Biochemist: The target is a putative transglycosylase from a viral metagenome, possibly just one domain of it.

Target: MLLTKRQKIIQAKIKKVAKLFDIDPQWAVAIAMTESSLGEKQLSPTGCRGVFQMSSIAMKDLLQEMEKQDDDLIDIACGVGFLRLLLRRWKTVDEATLRFCNPKDRDFYLKRVQNYMESLNKGE

Starting binder: PTVREQLEIEFEQAVSEIVEFLKREMGPRVMARKGLNKEQLNAYLRRRVLQTLAGKRVHFLNQ

Structural biologist: All structures here are computed, so every effect on binding is a prediction rather than a measurement.

Biochemist: Are p.Gln51Trp and p.Lys56Phe in the binder bad news for binding?

Structural biologist: No, the prediction is neutral, so the starting design remains the incumbent. Trp51 reaches target Met59, Leu62 and Leu63, where glutamine only grazed Met59. Phe56 keeps lysine's packing but loses its hydrogen bond to the backbone of target Phe100. The effects may cancel.

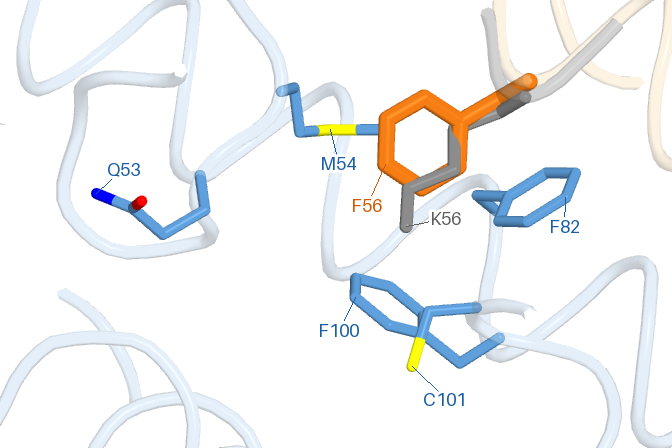
p.Lys56Phe near target Met54, Phe82 and Phe100, with the old side chain gray, the new one orange and target residues blue. These views use one predicted model apiece and draw its polar contacts as dashes; the text goes by what most predictions agree on, which may be fewer bonds.

Biochemist: Does p.Glu10Asp with p.Gln51Trp weaken binding?

Structural biologist: No, predicted binding looks unaffected. The shorter Asp10 loses the salt bridge to target Arg89, while Trp51 lies against target Ile57 and Leu62. The incumbent stays.

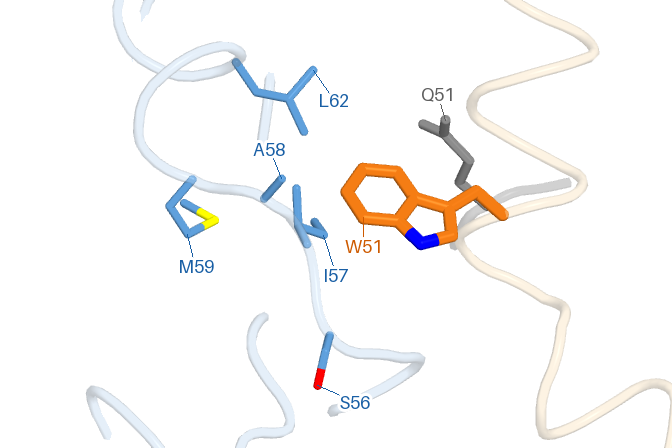
p.Gln51Trp near target Ile57, Met59 and Leu62.

Biochemist: Quick sanity check on p.Ala14Trp, p.His59Tyr and p.Gln63Tyr: gain, loss, or wash?

Structural biologist: A large predicted loss. Tyr59 adds contacts along target residues 100–102, but Tyr63 drops the hydrogen bond to target Arg99. Trp14 lies on target Arg84 and Leu85, and nearby binder salt bridges to Arg88 and Arg89 vanish. Its bulk may be responsible, though it isn't tested alone.

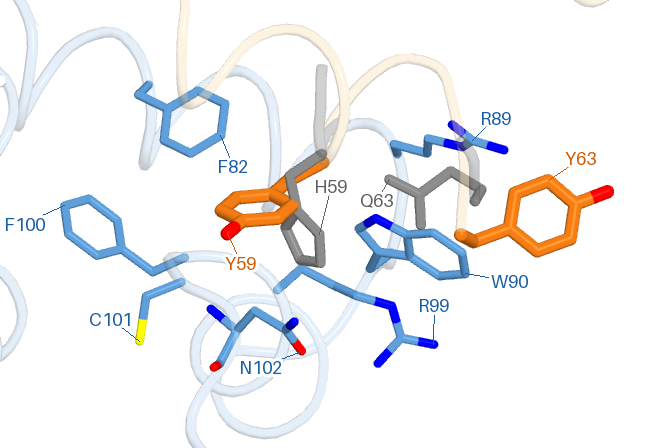
p.His59Tyr and p.Gln63Tyr near target Trp90, Arg99 and Asn102.

Biochemist: Would a mutant with p.Arg29Lys, p.Tyr44Leu and p.Arg47Lys be preferred over the incumbent?

Structural biologist: Yes, it is predicted to bind better and becomes the incumbent. Leu44 meets target Met66, where tyrosine had no lasting contact, and Lys47 brushes target Leu62. Lys29 gives up a salt bridge to target Asp70. Added nonpolar packing may outweigh that loss.

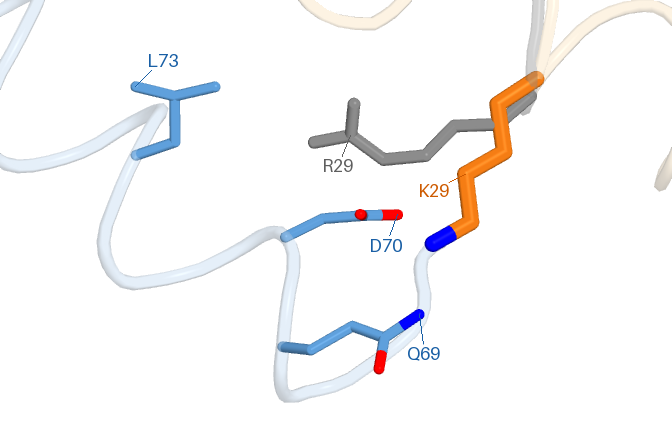
p.Arg29Lys near target Asp70 and Leu73.

Biochemist: Do p.Leu44Phe and p.Leu53Ala disrupt association with the target?

Structural biologist: Yes, modelled association suffers. Phe44 loses target Met66. Leu53 covered target Met54, Cys78 and Phe82, whereas alanine scarcely reaches Met54, probably leaving that hydrophobic patch underfilled.

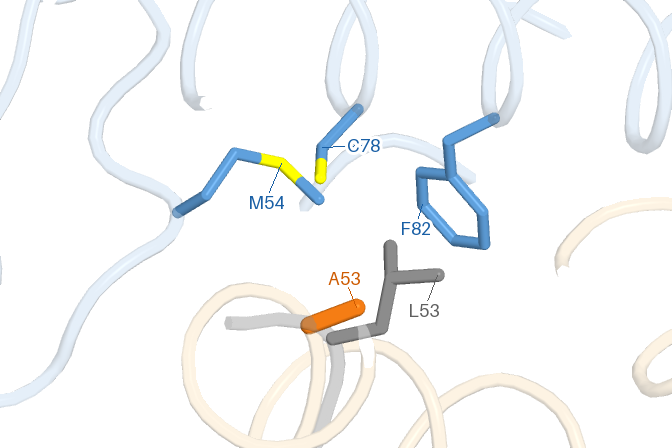
p.Leu53Ala near target Met54, Cys78 and Phe82.

Biochemist: Do p.Arg33Lys, p.Lys34Leu and p.Phe60Lys make this a better or a worse binder?

Structural biologist: Much worse, by prediction. Lys33 loses arginine's salt bridges to target Glu67 and Asp70, and Leu34 cannot hydrogen-bond to the backbone of target Glu65 as lysine did. Phe60 lay on target Phe82, Leu85, Leu86 and Arg89; lysine turns toward residues 99–102 instead. That largely greasy patch likely suits a ring better than a charge.

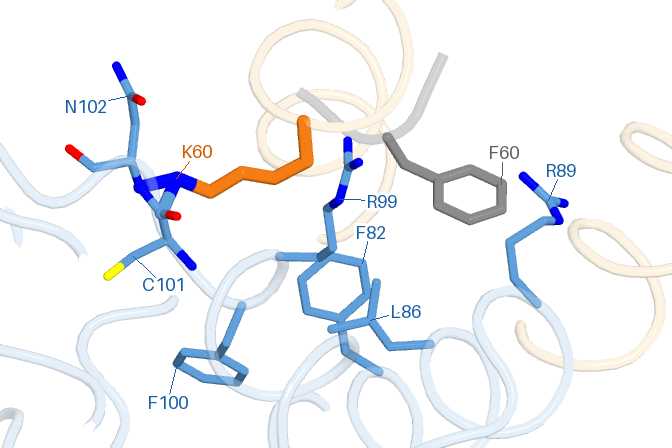
p.Phe60Lys near target Phe82, Leu86, Arg89 and Cys101.

Biochemist: Is combining p.Val30Gly, p.Leu53Val and p.Phe60Tyr bad news?

Structural biologist: Yes, predicted binding suffers. Tyr60 preserves phenylalanine's contacts, but the shorter Val53 no longer reaches target Phe82. Gly30 loses a faint touch on target Met66 and Asp70, and glycine tends to destabilize helices. Either smaller residue could be to blame.

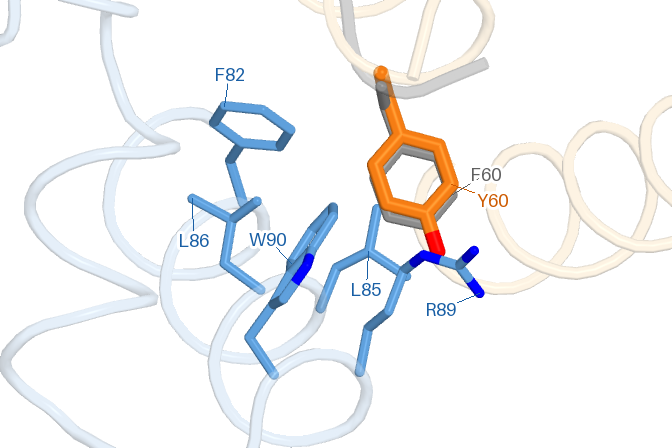
p.Phe60Tyr near target Phe82, Leu85, Leu86 and Arg89.

Biochemist: Does p.Phe21Trp with p.Phe60Tyr weaken binding?

Structural biologist: No, modelled binding holds level, and the incumbent stands. Trp21 covers the same target residues as phenylalanine: Val17, Leu20, Phe21, Leu73 and Ala77. Tyr60 trades target Arg89 for Trp90. Both sites seem to accept another aromatic ring.

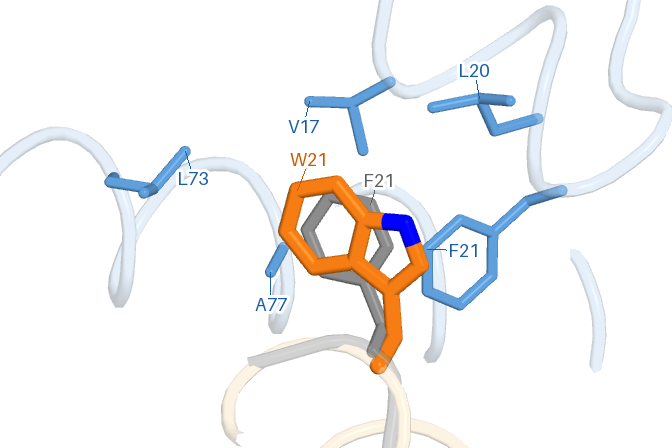
p.Phe21Trp near target Val17, Leu20, Phe21, Leu73 and Ala77.

Biochemist: And p.Leu45Phe with p.Thr52Ser: gain, loss, or wash?

Structural biologist: A predicted gain, and both carry forward into a new incumbent. Phe45 makes no persistent target contact, where leucine skimmed Met66. Ser52 keeps target Cys78 but loses Met54. These contacts don't explain the improvement.

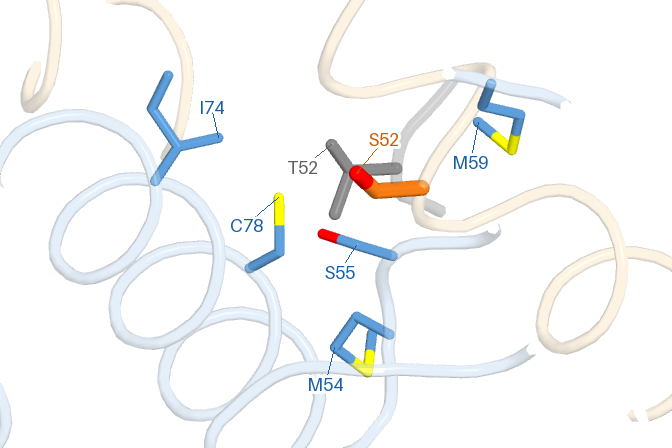
p.Thr52Ser near target Met54 and Cys78.

Biochemist: Would p.Glu17Phe, p.Phe45Arg and p.Gln51Arg together beat the incumbent?

Structural biologist: No, the incumbent is predicted to bind far better. The mutant has no reliable placement on the target, so its contacts are unknown. Phenylalanine cannot replace binder Glu17's salt bridges to target Arg84 and Arg88, and Arg51 puts a charge where glutamine met target Met59. Any of the three might contribute.

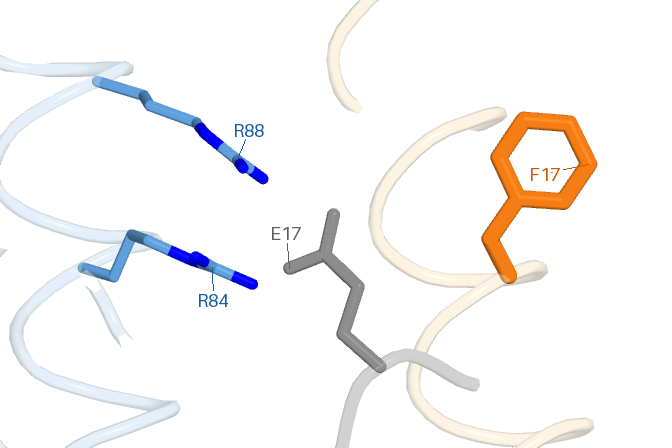
p.Glu17Phe near target Arg84 and Arg88, with the mutant laid onto the earlier design's pose.

Biochemist: Do p.Leu7Lys and p.Arg48Ile disrupt association?

Structural biologist: No, they are predicted to promote it, and this mutant takes over as incumbent. Arg48 hydrogen-bonded to target Ser55 and lay against Ile74; isoleucine instead settles on Leu62 and Leu63, a natural hydrophobic match. Lys7 touches target Arg89 as leucine did, but brings like charges together. That makes Ile48 the likelier contributor, though neither is isolated.

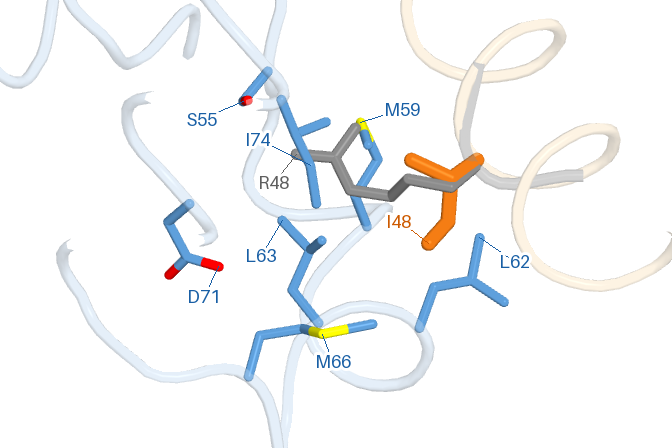
p.Arg48Ile near target Ser55, Leu62, Leu63 and Ile74.

Biochemist: Better or worse with p.Phe11Tyr, p.Lys47Glu and p.Phe60Trp?

Structural biologist: Neither; predicted binding stays comparable, so none is kept. Tyr11 loosens its contact with target Leu85. Glu47 still rests on target Leu62, suggesting the charge's sign matters little there. Trp60 keeps target Leu85, Leu86 and Arg89 but loses Trp90.

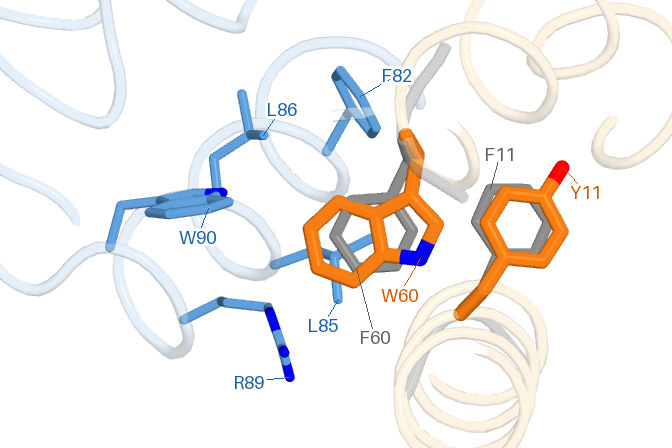
p.Phe60Trp and p.Phe11Tyr near target Leu85, Leu86, Arg89 and Trp90.

Biochemist: Are p.Glu10His and p.Leu22Met bad news?

Structural biologist: No, neutral news in the models, and the incumbent holds. Met22 sits on target Ile74 just as leucine did. His10 loses the salt bridge to target Arg89, as Asp10 did, again with no net cost, so that bridge looks dispensable.

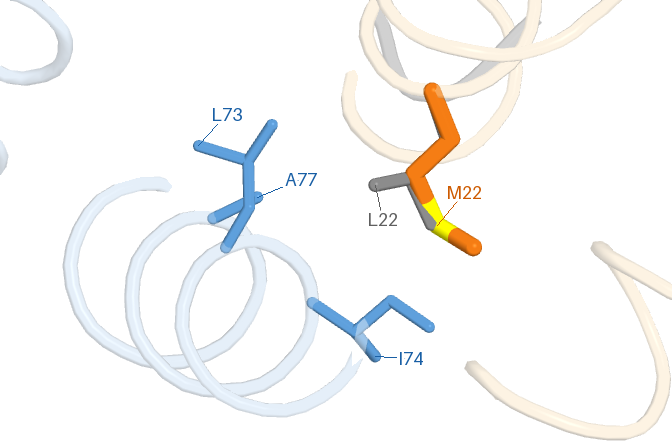
p.Leu22Met near target Leu73, Ile74 and Ala77.

Biochemist: Does p.Met26Ile with p.Lys34Leu weaken binding?

Structural biologist: Yes, it is predicted to. The branched Ile26 keeps target Asp70 and Leu73 but misses Ile74. Leu34 still touches target Glu65 without lysine's salt bridge, and binder Arg33 loses its bridge to Asp70. Both mutants with Leu34 fare worse, hinting that this acidic stretch prefers a positive partner, though other mutations accompany it each time.

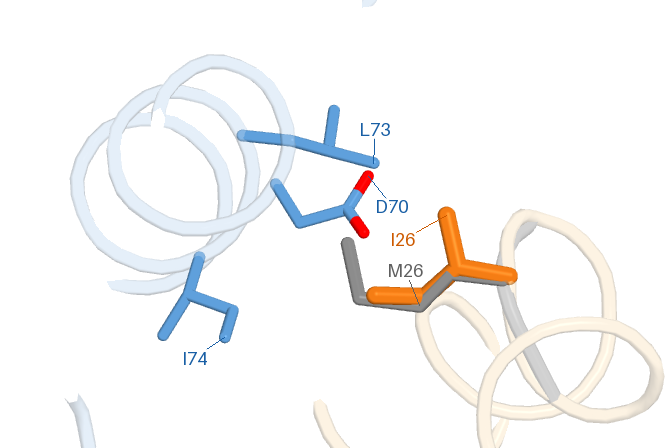
p.Met26Ile near target Asp70, Leu73 and Ile74.

Biochemist: Gain, loss, or wash for p.Arg33Lys with p.Ile48Val?

Structural biologist: A predicted wash, leaving the incumbent in place. Lys33 keeps the salt bridge to target Glu67 but lets go of Asp70 and the Glu65 backbone. Val48 retains target Leu62 and Leu63 and adds Ile74. So Lys33 alone probably doesn't explain the earlier large loss alongside Leu34 and Lys60.

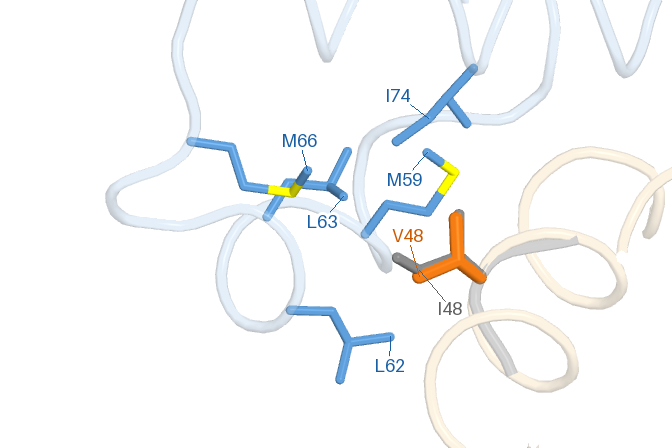
p.Ile48Val near target Leu62, Leu63 and Ile74.

Biochemist: Would p.Gln6Glu with p.Phe60Tyr be preferred over the incumbent?

Structural biologist: No; neither design is predicted to bind better. Glu6 turns a glancing contact with target Arg89 into a salt bridge, and Tyr60 adds target Phe82 to the ring's partners. Extra contacts need not bring a gain.

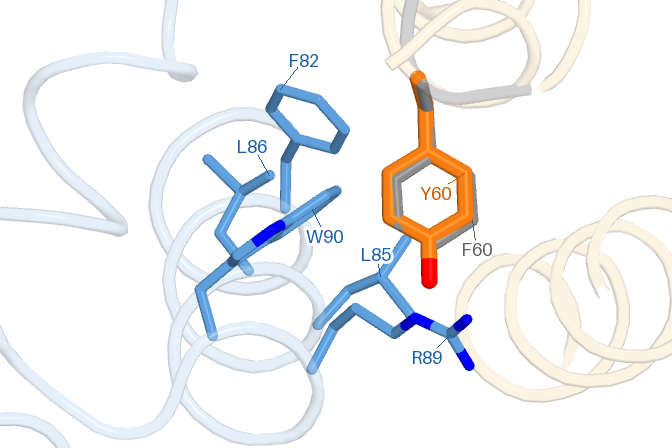
p.Phe60Tyr near target Phe82, Leu85, Arg89 and Trp90.

Biochemist: Do p.Ile18Tyr, p.Leu22Val and p.Val30Phe disrupt association?

Structural biologist: Yes, severely in the prediction. The binder shifts, and none of the new side chains holds a stable target contact. Before, Ile18 fitted against target Ala77, Cys78 and Gly81, Leu22 against Ile74, and Val30 against Met66. Tyrosine may be too large to fit against those small residues, but the three mutations can't be separated.

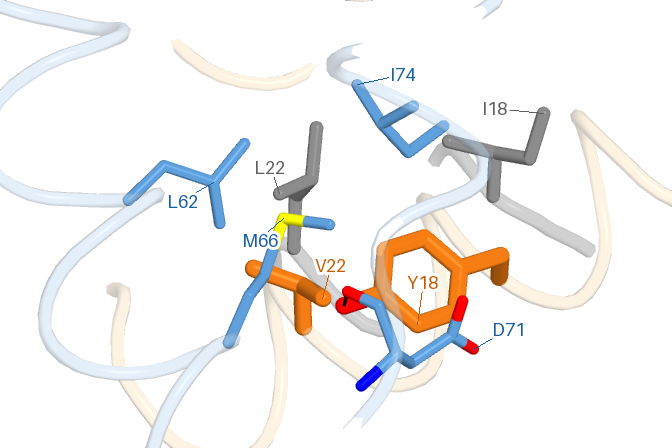
p.Ile18Tyr and p.Leu22Val near target Leu62, Met66 and Ile74, with the old binder laid onto the new pose.

Biochemist: Which design comes out best overall?

Structural biologist: The incumbent, which carries p.Leu7Lys, p.Arg29Lys, p.Tyr44Leu, p.Leu45Phe, p.Arg47Lys, p.Arg48Ile and p.Thr52Ser. Its modelled interface is confident, and it is predicted to bind far better than the start.

Final binder: PTVREQKEIEFEQAVSEIVEFLKREMGPKVMARKGLNKEQLNALFRKIVLQSLAGKRVHFLNQ

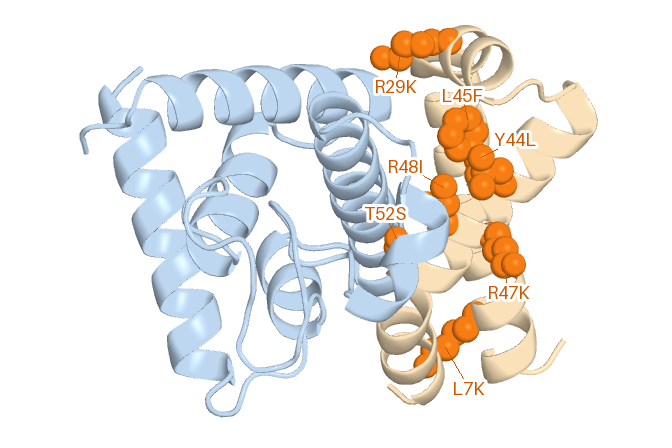
The whole final complex, with the target pale blue, the binder pale orange and side chains that differ from the start as orange spheres.

Biochemist: What does this target want from a binder?

Structural biologist: The predictions favor a hydrophobic core spread over two binder helices. On the first, Ile18 fits against target Ala77, Cys78 and Gly81, an aromatic residue at 21 covers target Val17 and Phe21, and leucine or methionine at 22 joins Met26 on target Ile74. On the second, they favor isoleucine or valine at 48 for target Leu62 and Leu63, leucine at 53 for Met54 and Phe82, and an aromatic ring at 60 for Leu85 and Leu86.

Around that core they favor complementary charges: binder Glu17 facing target Arg84 and Arg88, and basic residues at 33 and 34 facing the target's acidic Glu65, Glu67 and Asp70. Salt bridges to target Arg89 appear optional.

They argue against large rings at binder positions 14 and 18, smaller side chains at 53, lysine at 60, and removing the charge at 17 or 34. Each of those warnings is an inference from mutants carrying several mutations.